Substitutions in an antibody Fv against a bacterial cold-shock domain

The starting design is an antibody Fv, with chains VH and VL, modelled against a bacterial protein containing a cold-shock domain (CSD). All structures and binding outcomes here are computational estimates, and none has been measured.

Target: MAETQKQIPALRGTVLWFNHRRGYGFLKRADGEADLFVHYSGIDARGYRQLQPDQRVEFTVVAGEKGPMATNVRVVED

Starting design: VH: QVQLQESGPGLVKPSETLSLTCAVSGYPFSKVLYKGWIRQPPGKGLEWIGSIFITGLTSYNPSLKSRVTISVDTSKNQFSLKLSSVTAADTAVYYCAGSTDHDNPLGNWGQGTLVTVSS VL: QSVLTQPPSVSAAPGQKVTISCSGSSSNIERKYVSWYQQLPGTAPKKLIYDDDERPSGIPDRFSGSKSGTSATLGITGLQTGDEADYYCGTEIEFLTWVFGGGTKLEIK

Modelled complex:
């Protein structure tokens, strides 16, 4: 009996702000849900873990220790 | 400029719950990023109790975590502290603090309110 | 347990310069950003320095912050009698999580 894994679509949004000194910021979700916290460790940018305001991103939501947060965040071309 | 003011009972009996409110004014409450509680026992230093972020994310001092709740009432422009099962060791001046600037957390403090825990 | 260590007291004469140290570790000072607070007698703390060396609006430049390794320093020049206060260092050791030093009493002779 084979198990089928369902693919979970990445969410889209834009960077509201990212504080590079503290390593965190916030994303505005395209789906209209509440703004989402992002820590630099959740950014999928090999060797480069900064975000800039207004950048378009893809991400997933995970339950973090201090509430929901973004992970697998990557900048996407428009 | 954001302004903060603590309120609540100045005397609490041992084993009861200490409950304080911080009223926020001078800036839209919905835009206050950081909200926190700090205490200072008489003649002693500052002890961070906990913080709540604009999204509702919370963090608590591990030594107090089992007894502490911080909550927000946006309709009243207030956030609050509840500390359960108090003892004389919880006697302190309690400060609320906050900030609208993500570079400068806990940048603005209330005037403080003394809470005495006494039988 | 995360501990920030400050001298209990320092003293200096009006017009002089003083420094107040805050010692810790890589996990609470070296890799974090230090804030400094002034508490005048009978008043609430007031933030003097954030992000190691930045001053909030309205704080004069005779207050300065610096950091080297696991030690941070608050500098005060041109001391005035009104500077007599308790001074605290503090760090955000993780998001929304704070620790404070034990405080230093500055006496002006």

Numbering runs sequentially along each chain. Binder residues are marked VH or VL, and unmarked residues belong to the target.

The Fv lies across aromatic side chains on the target's strands. VH Phe53 and VH Thr55 rest on Phe26, VH Leu57 on Phe37, VH His102 on Trp17, and VL Phe95 on Tyr24 and Phe37. Acidic VL side chains pair with Arg21 and Arg22 in one target loop, while both chains hydrogen-bond to Lys66 in another. Each variant is made from and compared with the working design, the best so far.

1. What does VH L57R do, given that the leucine lies against Phe37, Lys66 and Gly67? Prediction: The substitution impairs binding in the model. No reliable pose emerges, but a positive charge is plausibly unwelcome between an aromatic ring and a lysine. The starting design stays.

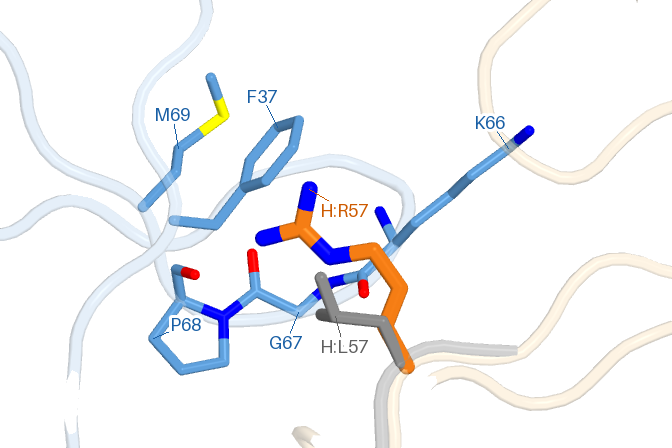
VH L57R laid onto the earlier pose near Phe37, Lys66 and Gly67, with the old side chain gray, the new one orange and target residues blue. These views use one predicted model apiece and draw its polar contacts as dashes; the text follows the consensus of the predictions, so the two can differ.

2. VH His102 rests on Trp17 and has a backbone hydrogen bond to Asn19. How does VH H102N fare? Prediction: Predicted affinity is lower, and histidine is kept. The variant cannot be placed with confidence, though a small amide would probably cover the tryptophan less well than a ring does.

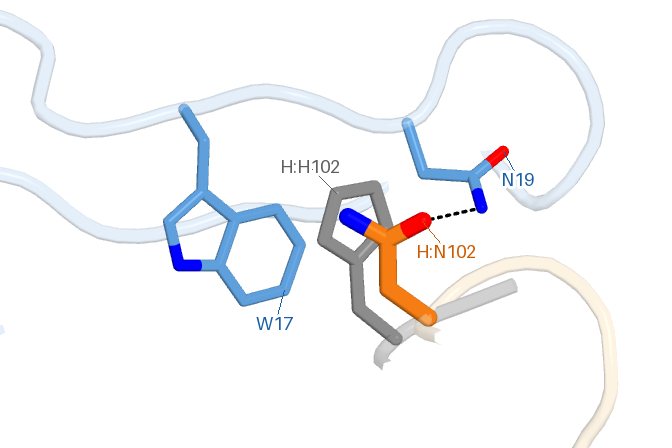
VH H102N beside target Trp17 and Asn19.

3. VH Phe53 touches Phe26, while VL Lys32 has no consistent contact. What follows from VH F53Y + VL K32Y? Prediction: The modelled interaction gets much stronger, and this becomes the working design. VH Tyr53 stays on Phe26, and VL Tyr32 lies against Arg22 with a backbone hydrogen bond to Arg21. Salt bridges form from VH Asp103 to Arg22 and VL Asp52 to Arg21, and VH Thr58 bonds to Lys66, backbone to backbone. Some earlier contacts with the arginines disappear. The gain may reflect this wider resettling, and neither substitution can be credited alone.

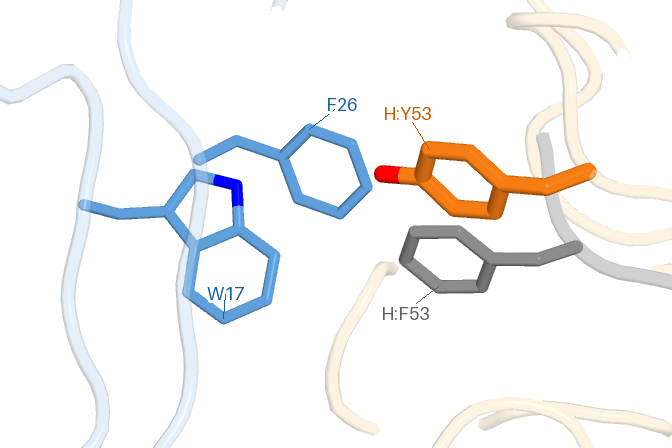
VH F53Y with target Trp17 and Phe26.

4. VL Glu30 only grazes Arg21. Does VL E30N matter? Prediction: Predicted binding is essentially unchanged, so glutamate stays. Asparagine is just as marginal a neighbor of Arg21, suggesting that the charge here contributes little.

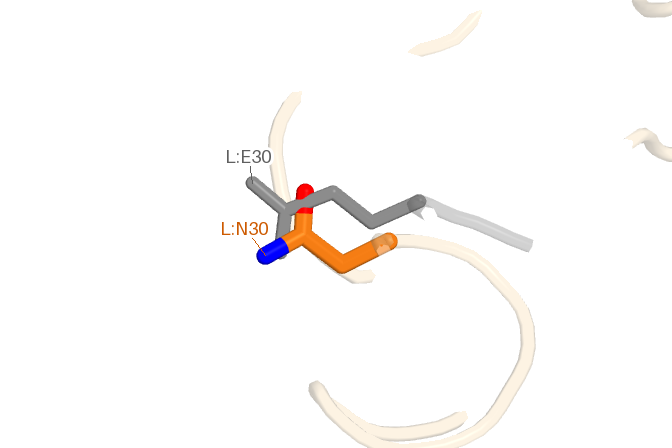
VL E30N, with no target residue near enough to draw.

5. VH Tyr53 sits on Phe26, and VL Arg31 brushes Arg21, Arg22, Gly23 and Tyr40. What happens with VH Y53M + VL R31D? Prediction: This variant is far less likely to bind, by the model, and is dropped. Methionine still reaches Phe26, but aspartate makes no lasting contact. New packing appears elsewhere, while the salt bridges gained in variant 3 and the contact of VL Tyr32 with Arg22 are lost. A looser hold on the arginine loop may be responsible, through either substitution.

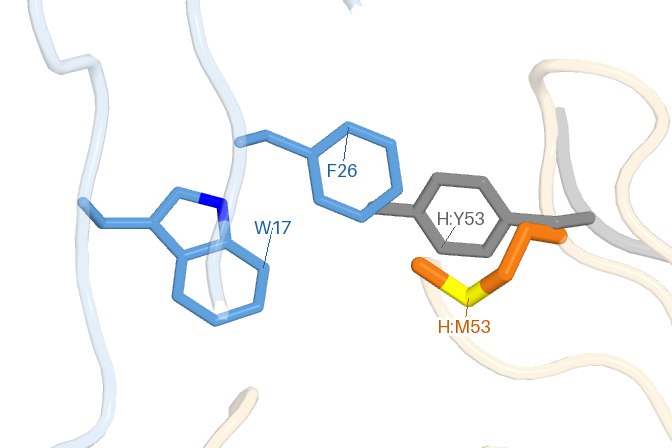
VH Y53M with target Trp17 and Phe26.

6. With VH Tyr53 on Phe26 and VL Tyr32 engaging Arg21 and Arg22, what does VH Y53F + VL Y32N do? Prediction: Predicted binding is sharply reduced, and both tyrosines stay. There is no dependable pose to inspect. The result suggests that at least one tyrosine matters, without showing which.

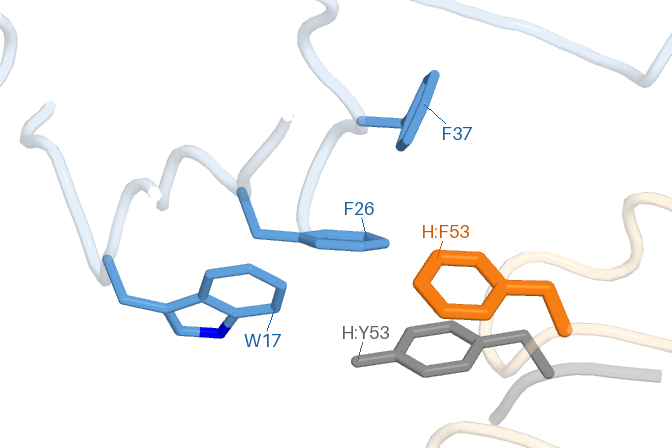
VH Y53F among target Trp17, Phe26 and Phe37.

7. VL Glu94 lies against Lys66 in a salt bridge, and VL Leu96 skims the same lysine. How does VL E94R + VL L96I compare? Prediction: Predicted affinity is much lower, and the pair is discarded. The model settles on no clear arrangement. Charge reversal next to Lys66 is the likelier cause, although the isoleucine is not tested separately.

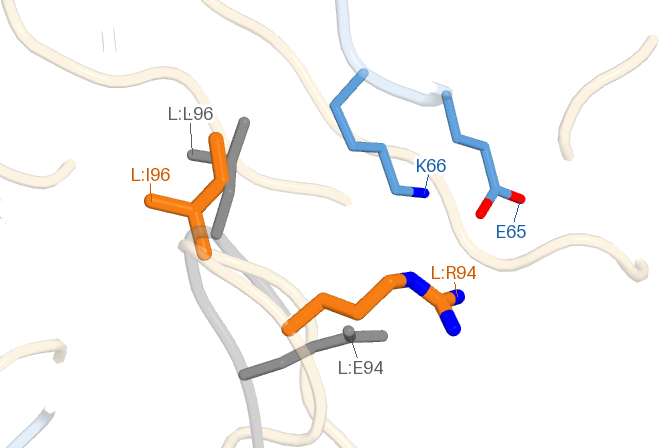
VL E94R + VL L96I near target Glu65 and Lys66.

8. VH Leu57 now contacts Phe26, Phe37 and Gly67. What is the effect of VH L57M? Prediction: The substitution is predicted to improve binding and enters the working design. Methionine keeps those contacts and adds Lys66. Its longer, flexible, nonpolar side chain probably fits better between the aromatic rings and the lysine loop.

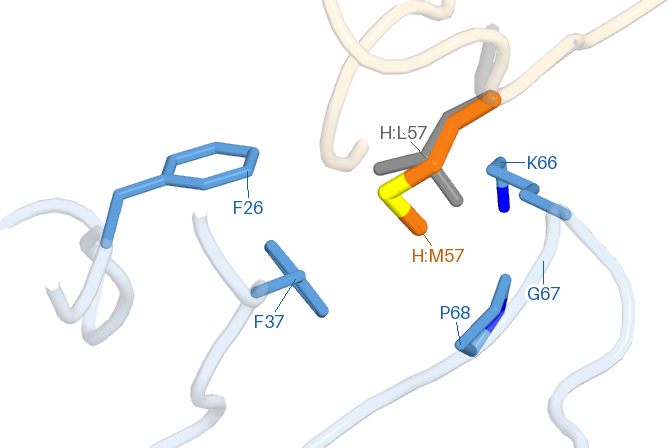
VH L57M with target Phe26, Phe37, Lys66 and Gly67.

9. VH Tyr34 scarcely reaches Trp17, and VH Ile54 has no regular partner on the target. What comes of VH Y34F + VH I54Y? Prediction: Predicted affinity is higher, and both are carried forward. VH Tyr54 lies against Asp35 and hydrogen-bonds to it, whereas VH Phe34 makes no stable contact. The new link to Asp35 is the apparent explanation, though the two effects are not separated.

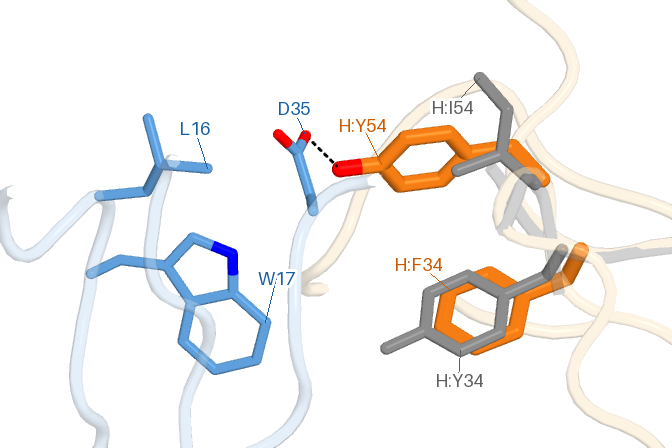
VH I54Y + VH Y34F with target Leu16, Trp17 and Asp35.

10. VL Glu30 remains at the fringe of Arg21. What does shortening it with VL E30D do? Prediction: The modelled interaction is about as strong as before, and the working design stands. Aspartate also just brushes Arg21, consistent with a peripheral position.

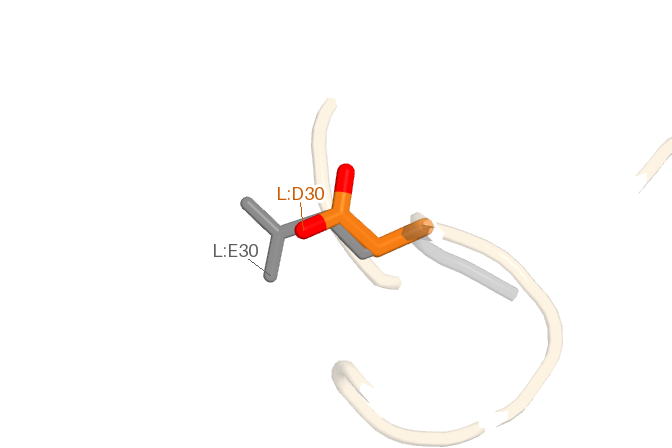
VL E30D, with no target residue within drawing range.

11. VH Thr55 touches Phe26 and Asp35, and VH Met57 spans Phe26, Phe37, Lys66 and Gly67. How does VH T55S + VH M57L fare? Prediction: The pair is predicted to impair binding greatly and is not kept. Serine retains Phe26 but loses Asp35, leucine touches the same residues as methionine, and VH Asp103 gains a hydrogen bond to Asn19. Undoing variant 8 probably accounts for some of the drop, and losing threonine's methyl group may add to it.

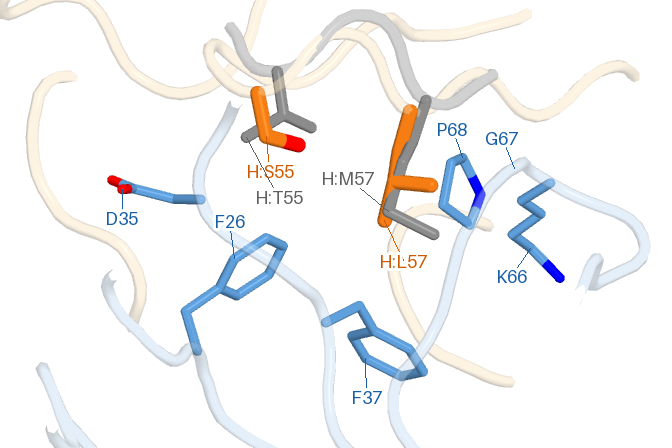
VH M57L + VH T55S with target Phe26, Asp35, Phe37 and Lys66.

12. VH Tyr54 bonds to Asp35, while VL Glu92 forms a salt bridge with Arg22 and both touches and hydrogen-bonds to Tyr24. What follows from VH Y54V + VL E92Q? Prediction: The modelled interaction gets much weaker, so neither is adopted. Valine has no steady hold on the target, and glutamine keeps only the hydrogen bond to Tyr24. VL Asp51 picks up Arg22, but VL Tyr32 loses its backbone bond to Arg21. The lost reach to Asp35 and the lost charge may both contribute.

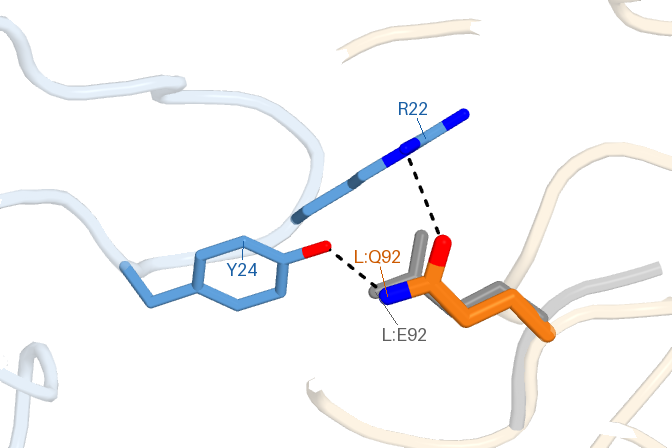
VL E92Q beside target Arg22 and Tyr24.

13. VL Tyr33 lies against Arg21 and Arg22, and VL Glu94 pairs with Lys66. What does VL Y33F + VL E94Q change? Prediction: Predicted binding is reduced, and the working design stays. Phenylalanine still contacts both arginines. Glutamine remains against Lys66 with a hydrogen bond in place of the salt bridge, and VH Met57 loses Gly67. As in variant 7, Lys66 seems to prefer an acidic partner, though the missing tyrosine hydroxyl could also count.

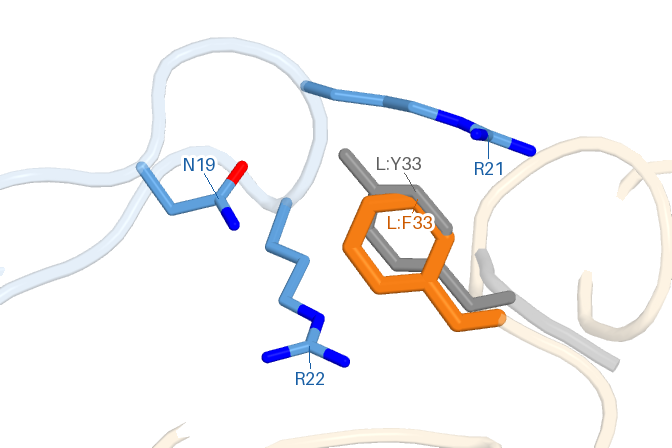
VL Y33F with target Asn19, Arg21 and Arg22.

14. VL Arg31 and VL Tyr32 both make backbone hydrogen bonds to Arg21, and the tyrosine also leans on Arg22. What about VL R31S + VL Y32M? Prediction: Predicted affinity is about the same, and the pair is not taken up. Serine only grazes Arg21, but methionine preserves both of the tyrosine's contacts, and VL Asp51 gains a salt bridge to Arg22. An aromatic ring appears unnecessary at VL position 32.

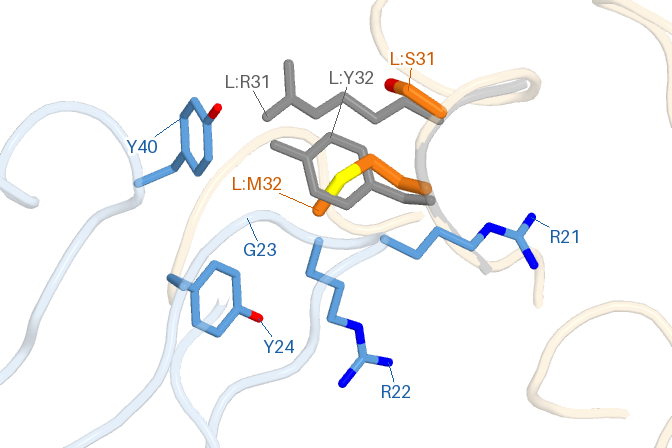
VL Y32M + VL R31S near target Arg21, Arg22 and Tyr24.

15. VL Trp98 has no persistent contact with the target. Does VL W98Y make a difference? Prediction: By the model, the variant is about equally likely to bind, and tryptophan is retained. Tyrosine does not engage the target either, which probably explains the indifference.

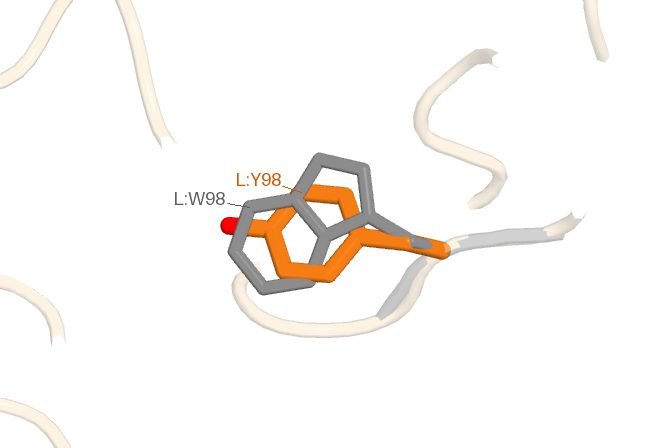
VL W98Y, with no target residue close enough to show.

16. VL Asp51 has no steady target partner in the working design. What does lengthening it with VL D51E do? Prediction: Predicted binding is roughly unchanged, so aspartate stays. Glutamate just reaches Arg22, apparently too loosely to add anything.

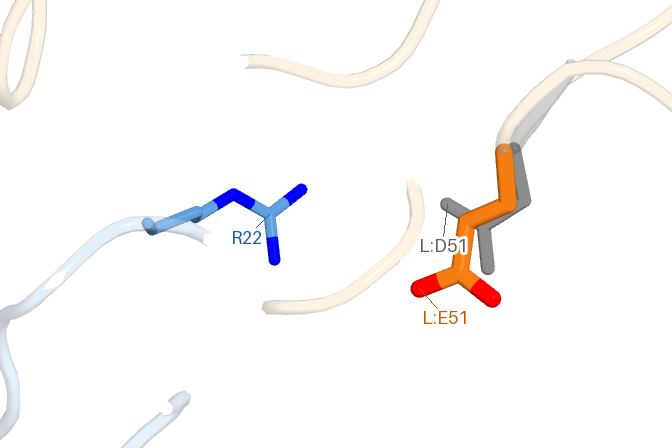
VL D51E near target Arg22.

17. VL Tyr32 engages Arg21 and Arg22, while VL Asp51 remains without a firm contact. How does VL Y32G + VL D51S compare? Prediction: Computed affinity stays about level, and the working design is kept. Glycine maintains the backbone bond to Arg21, and serine has no lasting contact. VL Tyr33 gains a hydrogen bond to Asn19, while VL Glu92 loses its packing against Tyr24. A backbone bond needs no side chain, which may explain this tolerance.

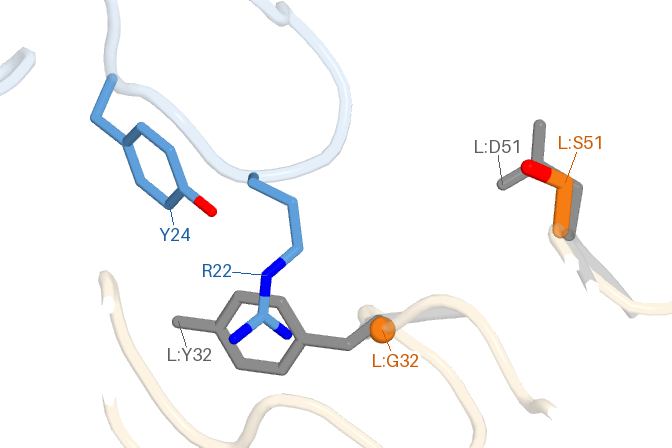
VL Y32G + VL D51S with target Arg22 and Tyr24.

18. VH Met57 covers Phe26, Phe37, Lys66 and Gly67, and VL Arg31 has a backbone bond to Arg21. What results from VH M57S + VL R31S? Prediction: Predicted affinity is far lower, and the pair is rejected. VH Ser57 touches Lys66 and bonds to its backbone but leaves both phenylalanines, and VL Ser31 merely skims Arg21. VH Thr58 and VL Tyr32 lose their backbone bonds, although polar contacts to Asn19 and Arg22 appear elsewhere. Since VL R31S is tolerated in variant 14, lost nonpolar packing at VH position 57 is the likelier cause.

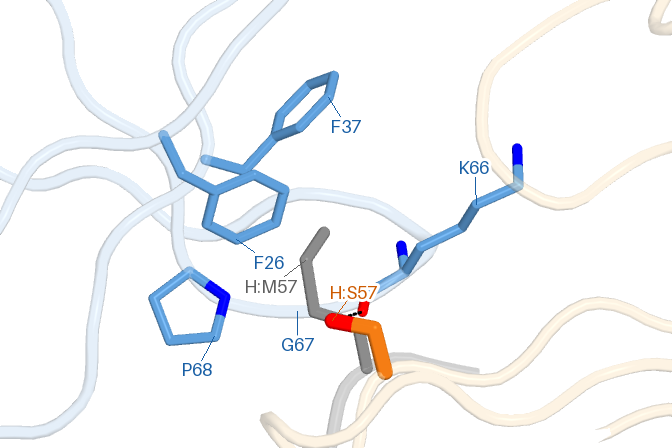
VH M57S with target Phe26, Phe37, Lys66 and Gly67.

The best design overall is variant 9, which carries VH Y34F + VH F53Y + VH I54Y + VH L57M + VL K32Y. Its predicted binding is much improved over the start, and its interface is modelled with confidence.

Final design: VH: QVQLQESGPGLVKPSETLSLTCAVSGYPFSKVLFKGWIRQPPGKGLEWIGSIYYTGMTSYNPSLKSRVTISVDTSKNQFSLKLSSVTAADTAVYYCAGSTDHDNPLGNWGQGTLVTVSS VL: QSVLTQPPSVSAAPGQKVTISCSGSSSNIERYYVSWYQQLPGTAPKKLIYDDDERPSGIPDRFSGSKSGTSATLGITGLQTGDEADYYCGTEIEFLTWVFGGGTKLEIK

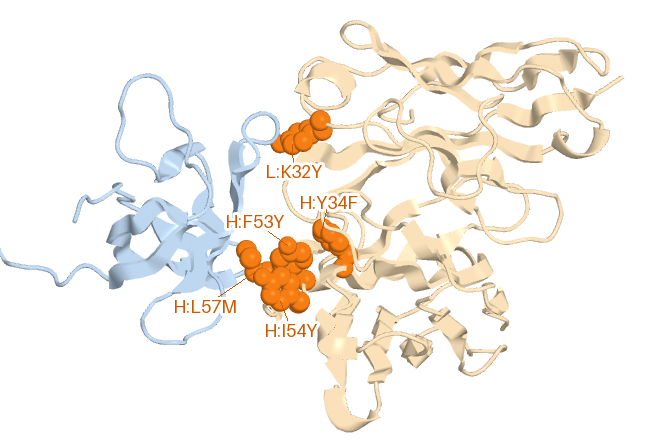
The whole final complex, with the target pale blue, the binder pale orange and side chains that differ from the start as orange spheres.

The predictions favor a binder that covers this target's exposed aromatic rings with aromatic or other largely nonpolar side chains. VH Tyr53, VH Thr55, VH Met57 and VL Phe95 gather on Phe26, with the last two also on Phe37, and VH His102 covers Trp17. Single substitutions support methionine over leucine at VH position 57 and histidine over asparagine at VH position 102. Support for VH Tyr53, VH Thr55 and VH Tyr54, which reaches Asp35, comes only from paired changes.

Around that patch, the predictions favor acids facing the basic loops: VL Glu92 at Arg22, VL Glu94 at Lys66 and, on structural evidence alone, VL Asp52 at Arg21. Backbone hydrogen bonds to Arg21 and Lys66 complete the modelled hold. VL positions 30, 51 and 98 accept the replacements tried, and VL position 32 accepts methionine or glycine in the pairs tested. The changes to avoid, by the model, are a charged or small polar residue at VH position 57, smaller side chains at VH positions 53 to 55 and 102, and neutralizing or reversing the charge of VL Glu92 or VL Glu94.